A glutamate on a β-strand, flanked by valines, was the most distinctive residue of this site on protein-N(pi)-phosphohistidine--D-fructose phosphotransferase.

The target sequence: MNSSLPLNNLEYMMNIVGITACTAGIAHTYIAKEKLIQAALSLGHSIKVETQGSIGVDDKLSPEDIANADIVILATDIGIGGLERFKNKHVVEVPIATVVKSPKSLIQKIQEKMQK

The starting nanobody: QVQLQESGGGLVAAGGSLRLSCAASGNIDSISAMGWYRQAPGKERELVASISSRGSTYYADSVKGRFTISRDNAKNTVYLAMASLKPEDTAVYYCAANVWNDGDIRRYLLGGVDYWGQGTQVTVSS

Predicted structure:
Amino acid sequence: MNSSLPLNNLEYMMNIVGITACTAGIAHTYIAKEKLIQAALSLGHSIKVETQGSIGVDDKLSPEDIANADIVILATDIGIGGLERFKNKHVVEVPIATVVKSPKSLIQKIQEKMQK
Amino acid sequence: QVQLQESGGGLVAAGGSLRLSCAASGNIDSISAMGWYRQAPGKERELVASISSRGSTYYADSVKGRFTISRDNAKNTVYLAMASLKPEDTAVYYCAANVWNDGDIRRYLLGGVDYWGQGTQVTVSS
């Protein structure tokens, strides 16, 4: 049995929901979504990510997704209104460039702040 | 360190309006979100409205459509415009702020507060 796995990945799994939105183009939004999902899964978390763009909303978060979420990550380069869906949730904003560049470190820092 | 100074509270008749101001000073570049909580006598402090440094807003259901939060970046001041005030809005209103030392992450007030103001009383008479 591999005992090197940290217990916090199993005992402190987070249910993550995210939103990606970018004015730079639809491909950049989906790259950030994929990076965020892969990093969250590699750390043992669950995740669902909605995208918002000029062509509309894709993979829209359901009320159940939001109700079960421990953290909301807004990976956006633009301000958004309508955070009322996330009342009583921990909500953080991160630049899309940070998600693309360092998604695993980003999620680890968010997890550390939530536990403090 | 961040310091928050509220102003604009007072006594107002039901149906009236007030605008609260909160000026931030100190290490203001670290602020990720500012907003307003309120605490009525005998009740727990509740989040009323918040605005992030990127402009995203939140409103409690009880004030939605009546209160508007805004930010003047040049003055490092956040405002809460309160309209159609009701006696139930009577409370001490506290300015609140979150910071994030890392710089990559902006945390909203929805899940906690790093700094509080001293509070300003709003009283809505029937």

Structures and outcomes alike were computed, not measured, with each effect inferred by comparing predicted interfaces. Numbering ran sequentially along each chain, without an antibody scheme. Each round made substitutions in the baseline, the best binder so far.

Round one introduced p.Arg107Ile and p.Gly112Asn into CDR3, whose contacts were unknown because the starting nanobody could not be placed reliably. The pair shifted predicted binding very favorably and was kept. Ile107 lay against the target's Val92 and Lys113, while Asn112 found no lasting partner. Isoleucine probably suited the valine and the lysine's aliphatic stem better than a cationic arginine, though neither substitution was tested alone.

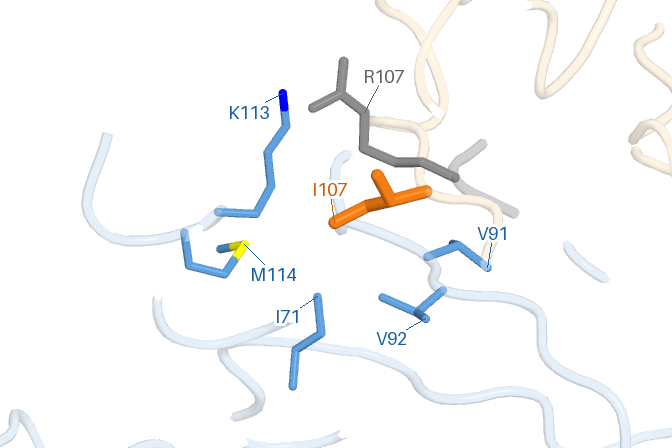
The p.Arg107Ile site, with the old side chain gray, the new one orange and target residues, including Val92 and Lys113, blue. These views use one predicted model apiece and draw its polar contacts as dashes; the description keeps to bonds found in a majority of the models.

Round two tried p.Ser56His and p.Leu110Met. Ser56, in CDR2, had hydrogen-bonded to the target's Glu93 and Ile80 backbone. Leu110, in CDR3, had rested on target Leu83, Phe86 and Lys87, pairing its backbone with Asn88 and Lys89. The variant was predicted to engage the target far less strongly than the baseline did. No reliable pose remained, perhaps because histidine crowded a tight polar spot or methionine fitted less snugly than branched leucine.

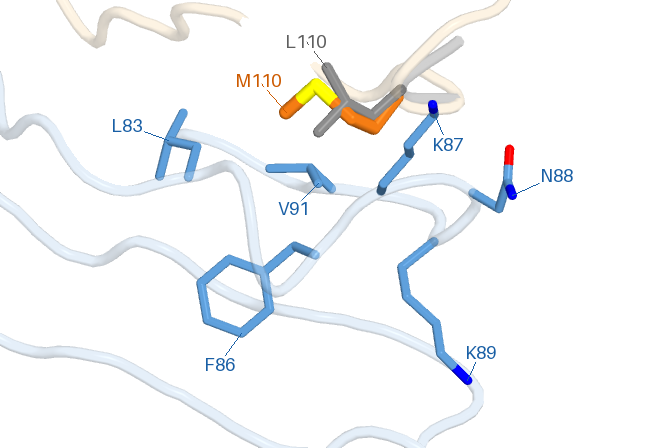
The p.Leu110Met site beside target Leu83, Phe86 and Lys87.

Round three combined p.Ser56Met with p.Tyr58Thr in CDR2. The serine had also touched target Leu83, and the tyrosine had covered Leu83, Glu84 and Lys87. In their presence, modelled binding appeared greatly diminished, with no dependable pose. Methionine could not reproduce the hydroxyl's hydrogen bonds, and threonine was probably too short to replace the ring.

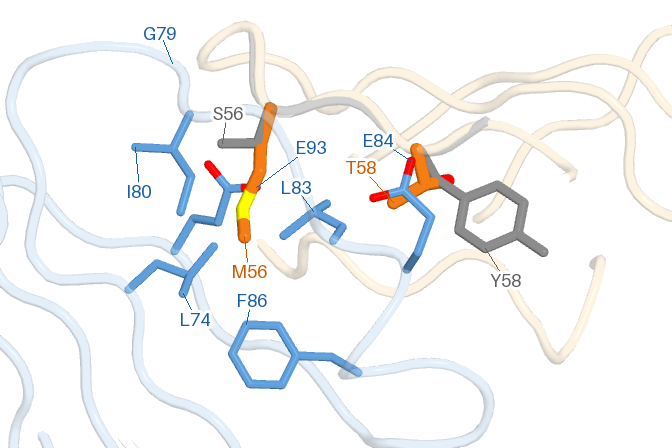
The p.Ser56Met and p.Tyr58Thr variant laid onto the earlier pose, near target Ile80, Leu83 and Glu84.

Round four paired p.Ser56Asn, facing target Ile80 and Glu93, with p.Asp104Gly in CDR3, where aspartate had touched target Pro95 and hydrogen-bonded to Thr98. Judged against the baseline, they conferred much weaker predicted binding. The nanobody's placement became uncertain; even polar asparagine may have been too large for the serine's space.

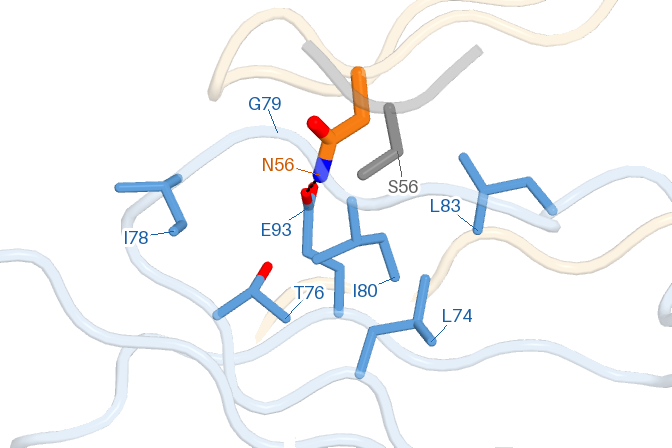
The p.Ser56Asn site near target Ile80, Leu83 and Glu93.

Round five tested p.Tyr58Lys and p.Asp104Thr, replacing the ring over target Leu83 and Lys87 and the aspartate beside target Thr98. These appeared to impair computed binding severely, leaving no credible pose. Lysine offered no flat packing face and may have been repelled by Lys87.

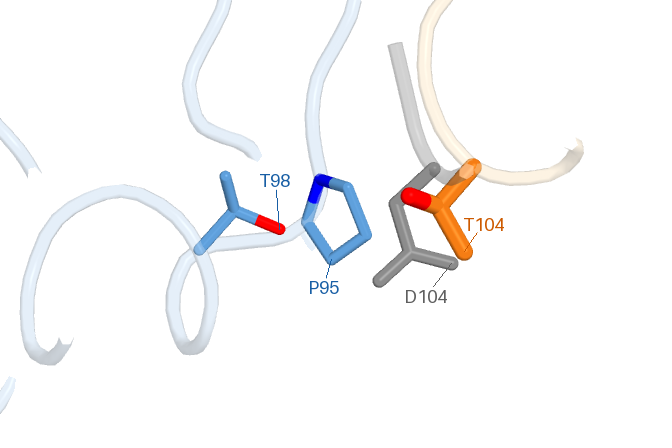
The p.Asp104Thr site with target Pro95 and Thr98.

Round six brought p.Arg54His and p.Ser56Thr into CDR2, near target Ile80. Arg54 had hydrogen-bonded to the target's Thr76 backbone and leaned on Glu93 and Pro95. With this pair, predicted binding suffered badly, and the pose was unresolved. Histidine presumably lacked arginine's reach, and threonine's extra methyl may have added crowding.

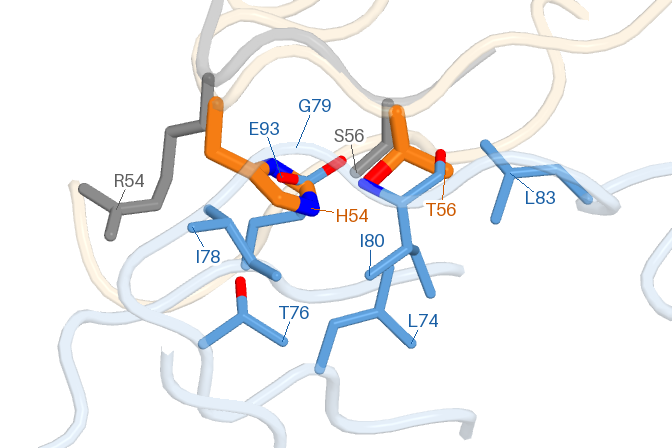
The p.Arg54His and p.Ser56Thr variant laid onto the earlier pose, near target Thr76, Ile80 and Glu93.

Round seven made p.Ser52Lys and p.Ser56Gln, at CDR2 serines that had both hydrogen-bonded to target Glu93. Placed in the baseline, they shifted predicted binding very unfavorably. No trustworthy pose emerged, suggesting that room mattered more here than a complementary charge.

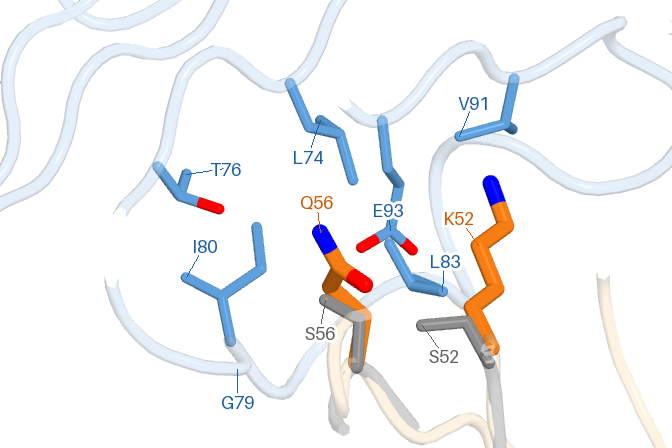
The p.Ser52Lys and p.Ser56Gln variant laid onto the earlier pose, near target Ile80, Val91 and Glu93.

Round eight tried p.Ser52Asn and p.Tyr58Gln, exchanging a hydroxyl on target Glu93 and the ring on target Leu83 for amides. This variant was expected to engage the target far more weakly than the baseline. It could not be positioned reliably, plausibly through lost aromatic packing or altered hydrogen-bond geometry.

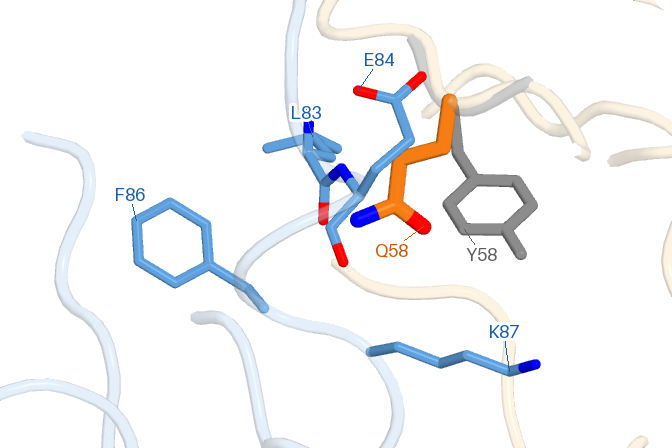
The p.Tyr58Gln site laid onto the earlier pose, beside target Leu83, Glu84 and Lys87.

Round nine, still building on round one, introduced p.Ser52Thr and p.Tyr108Phe. Both old hydroxyls had bonded to target Glu93, and Tyr108, in CDR3, had also packed and paired backbones with target Val91. In their presence, predicted binding appeared enhanced, and this became the baseline. Thr52 kept its bond to Glu93 and added packing, while Phe108 held Val91 but released the glutamate. The binder's Ser53 and Arg54 backbone gained bonds to Glu93 as Ser56 lost its own. Together, the substitutions may have let CDR2 settle better around the carboxylate.

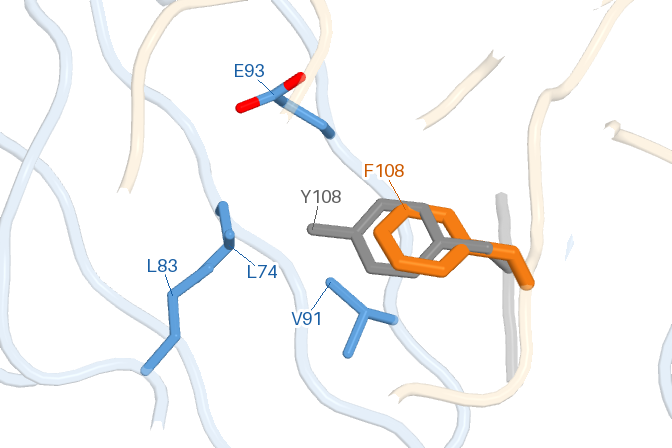
The p.Tyr108Phe site near target Val91 and Glu93.

Round ten tested p.Ile107Tyr and p.Leu110Trp. The isoleucine had touched target Val92, Ile110 and Lys113, and the leucine target Leu83, Phe86 and Lys87. Against the baseline, the pair conferred greatly diminished modelled binding. The pose moved: Tyr107 lost target Ile110, and Trp110 reached target Lys89 and Val91 but gave up Leu83 and the backbone bonds to Asn88 and Lys89. The rings were probably too bulky to preserve that pairing.

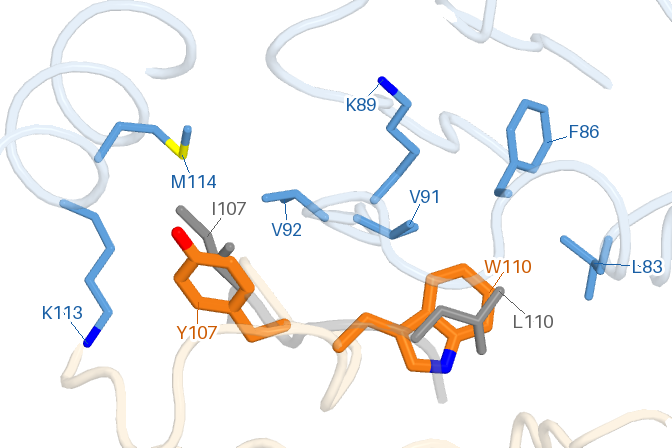
The p.Ile107Tyr and p.Leu110Trp sites with target Phe86, Lys89, Val92 and Lys113.

Round eleven combined p.Thr52His, at the contact with target Glu93, and p.Leu109Met, where the CDR3 leucine had lain along target Asn88, Lys89 and His90. They appeared to impair predicted binding heavily. With no dependable pose the cause stayed open, though histidine fitted the pattern of larger residues faring poorly at binder position 52.

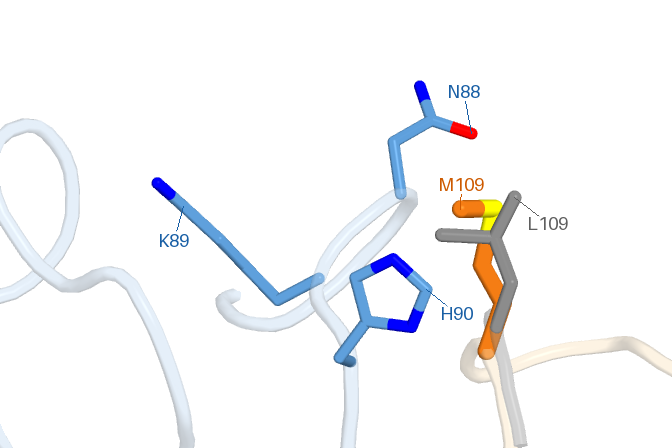
The p.Leu109Met site beside target Asn88, Lys89 and His90.

Round twelve made p.Asp104Thr and p.Phe108Arg. Asp104 by then had no persistent contact, while Phe108 sat on target Val91. Here computed binding suffered greatly. In a shifted pose, Thr104 grazed the target around Pro95, and Arg108 kept Val91, reached Leu83 and formed a salt bridge with Glu93. However, the binder's Thr52 and Ser53 lost their bonds to that glutamate, and Arg54 its bond to target Thr76. The new arginine seemingly competed with CDR2.

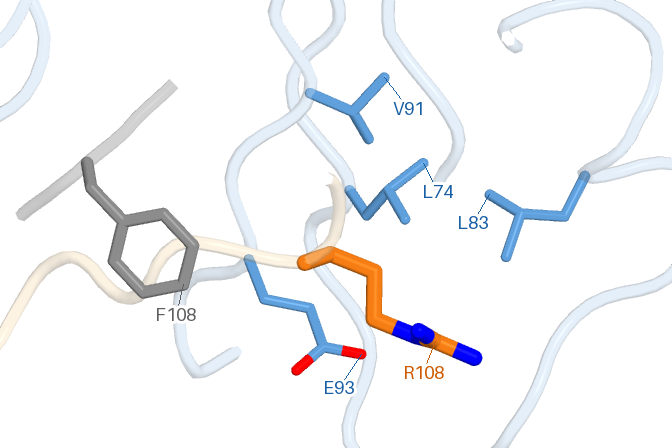
The p.Phe108Arg site, with the old binder laid onto the new pose, near target Leu83, Val91 and Glu93.

Round thirteen paired p.Arg54Val with p.Leu109Phe. The arginine had contacted target Thr76, Glu93 and Pro95, and the leucine target Asn88 through His90. Placed in the baseline, they shifted predicted binding sharply for the worse. Val54 met target Ile78 and Gly79 instead, Phe109 moved to target Val91, and the binder's Thr57 lost its backbone bonds to target Ile80 and Gly82. Both loops had apparently slipped out of register.

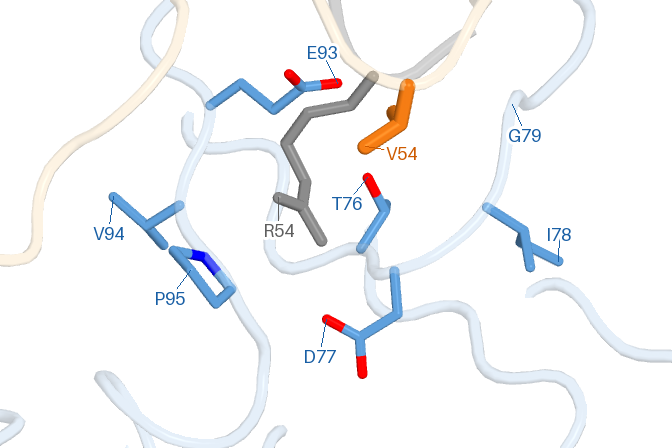
The p.Arg54Val site near target Thr76, Ile78, Gly79 and Glu93.

Round fourteen tried p.Ile28Thr in CDR1 and p.Asp104Gly in CDR3, where neither old residue had a stable partner. The variant was predicted to engage the target more strongly than the baseline, and replaced it. Thr28 made no steady contact and Gly104 only brushed target Lys113, so direct contacts explained little. Nearby, binder Ile105 gained target Lys113 and Ile107 traded target Val92 for Ile71, while in CDR2 Ser53 lost its bond to target Glu93. Glycine's flexibility may have let CDR3 resettle, though its share could not be isolated.

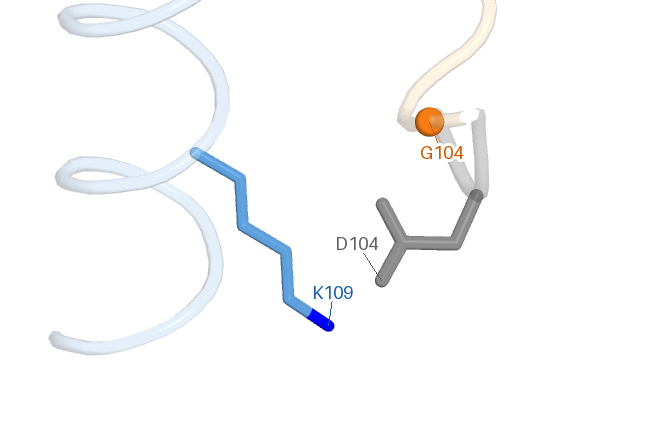
The p.Asp104Gly site with target Lys109.

Round fifteen tested p.Thr52Ser and p.Phe108Tyr, restoring the starting residues where threonine had held target Glu93 and phenylalanine target Val91. In their presence, modelled binding appeared much diminished, and they were dropped. Both hydroxyls bonded to Glu93 and Tyr108 added packing on target Leu83, but binder Arg54 left target Pro95 and Thr57 lost its backbone bond to target Gly82. This again suggested that a polar tip at binder position 108 disturbed CDR2, although losing threonine's methyl could also have mattered.

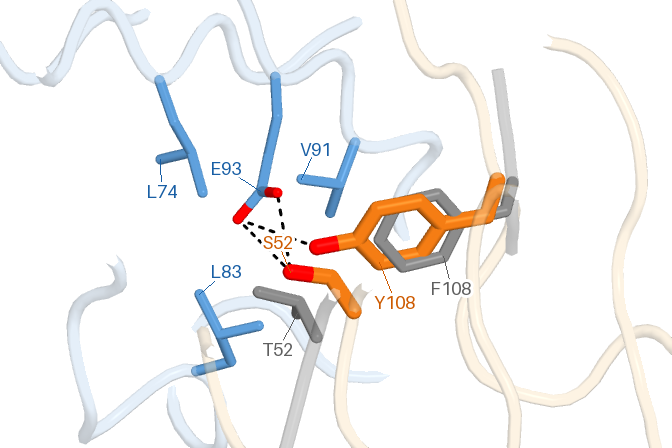
The p.Thr52Ser and p.Phe108Tyr sites near target Leu83, Val91 and Glu93.

The best design came from round fourteen and carried p.Ile28Thr, p.Ser52Thr, p.Asp104Gly, p.Arg107Ile, p.Tyr108Phe and p.Gly112Asn. Its interface was confidently modelled, and its predicted binding far exceeded that of the start.

Its sequence: QVQLQESGGGLVAAGGSLRLSCAASGNTDSISAMGWYRQAPGKERELVASITSRGSTYYADSVKGRFTISRDNAKNTVYLAMASLKPEDTAVYYCAANVWNDGGIRIFLLGNVDYWGQGTQVTVSS

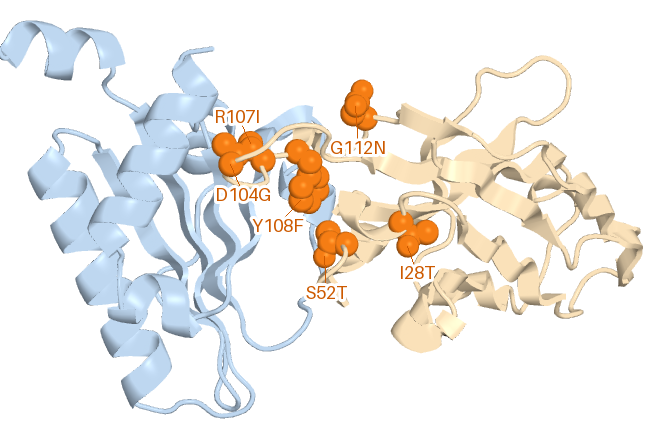
The whole final complex, with the target pale blue, the binder pale orange and side chains differing from the start as orange spheres.

The predictions favored a binder that met the target's Glu93 through CDR2, with threonine at 52, a long arginine at 54, a small serine at 56 against target Ile80, and tyrosine at 58 over target Leu83. In CDR3 they favored hydrophobic residues, Ile107, Phe108, Leu109 and Leu110, with backbone pairing to target Asn88, Lys89 and Val91, and they accommodated glycine at binder position 104. They disfavored larger side chains at 52 and 56, shortening 54, losing the ring at 58, aromatics at 107, 109 and 110, methionine at the latter two, and a polar group reaching from 108 toward the glutamate. Because every substitution came in a pair, each of these preferences remained an inference.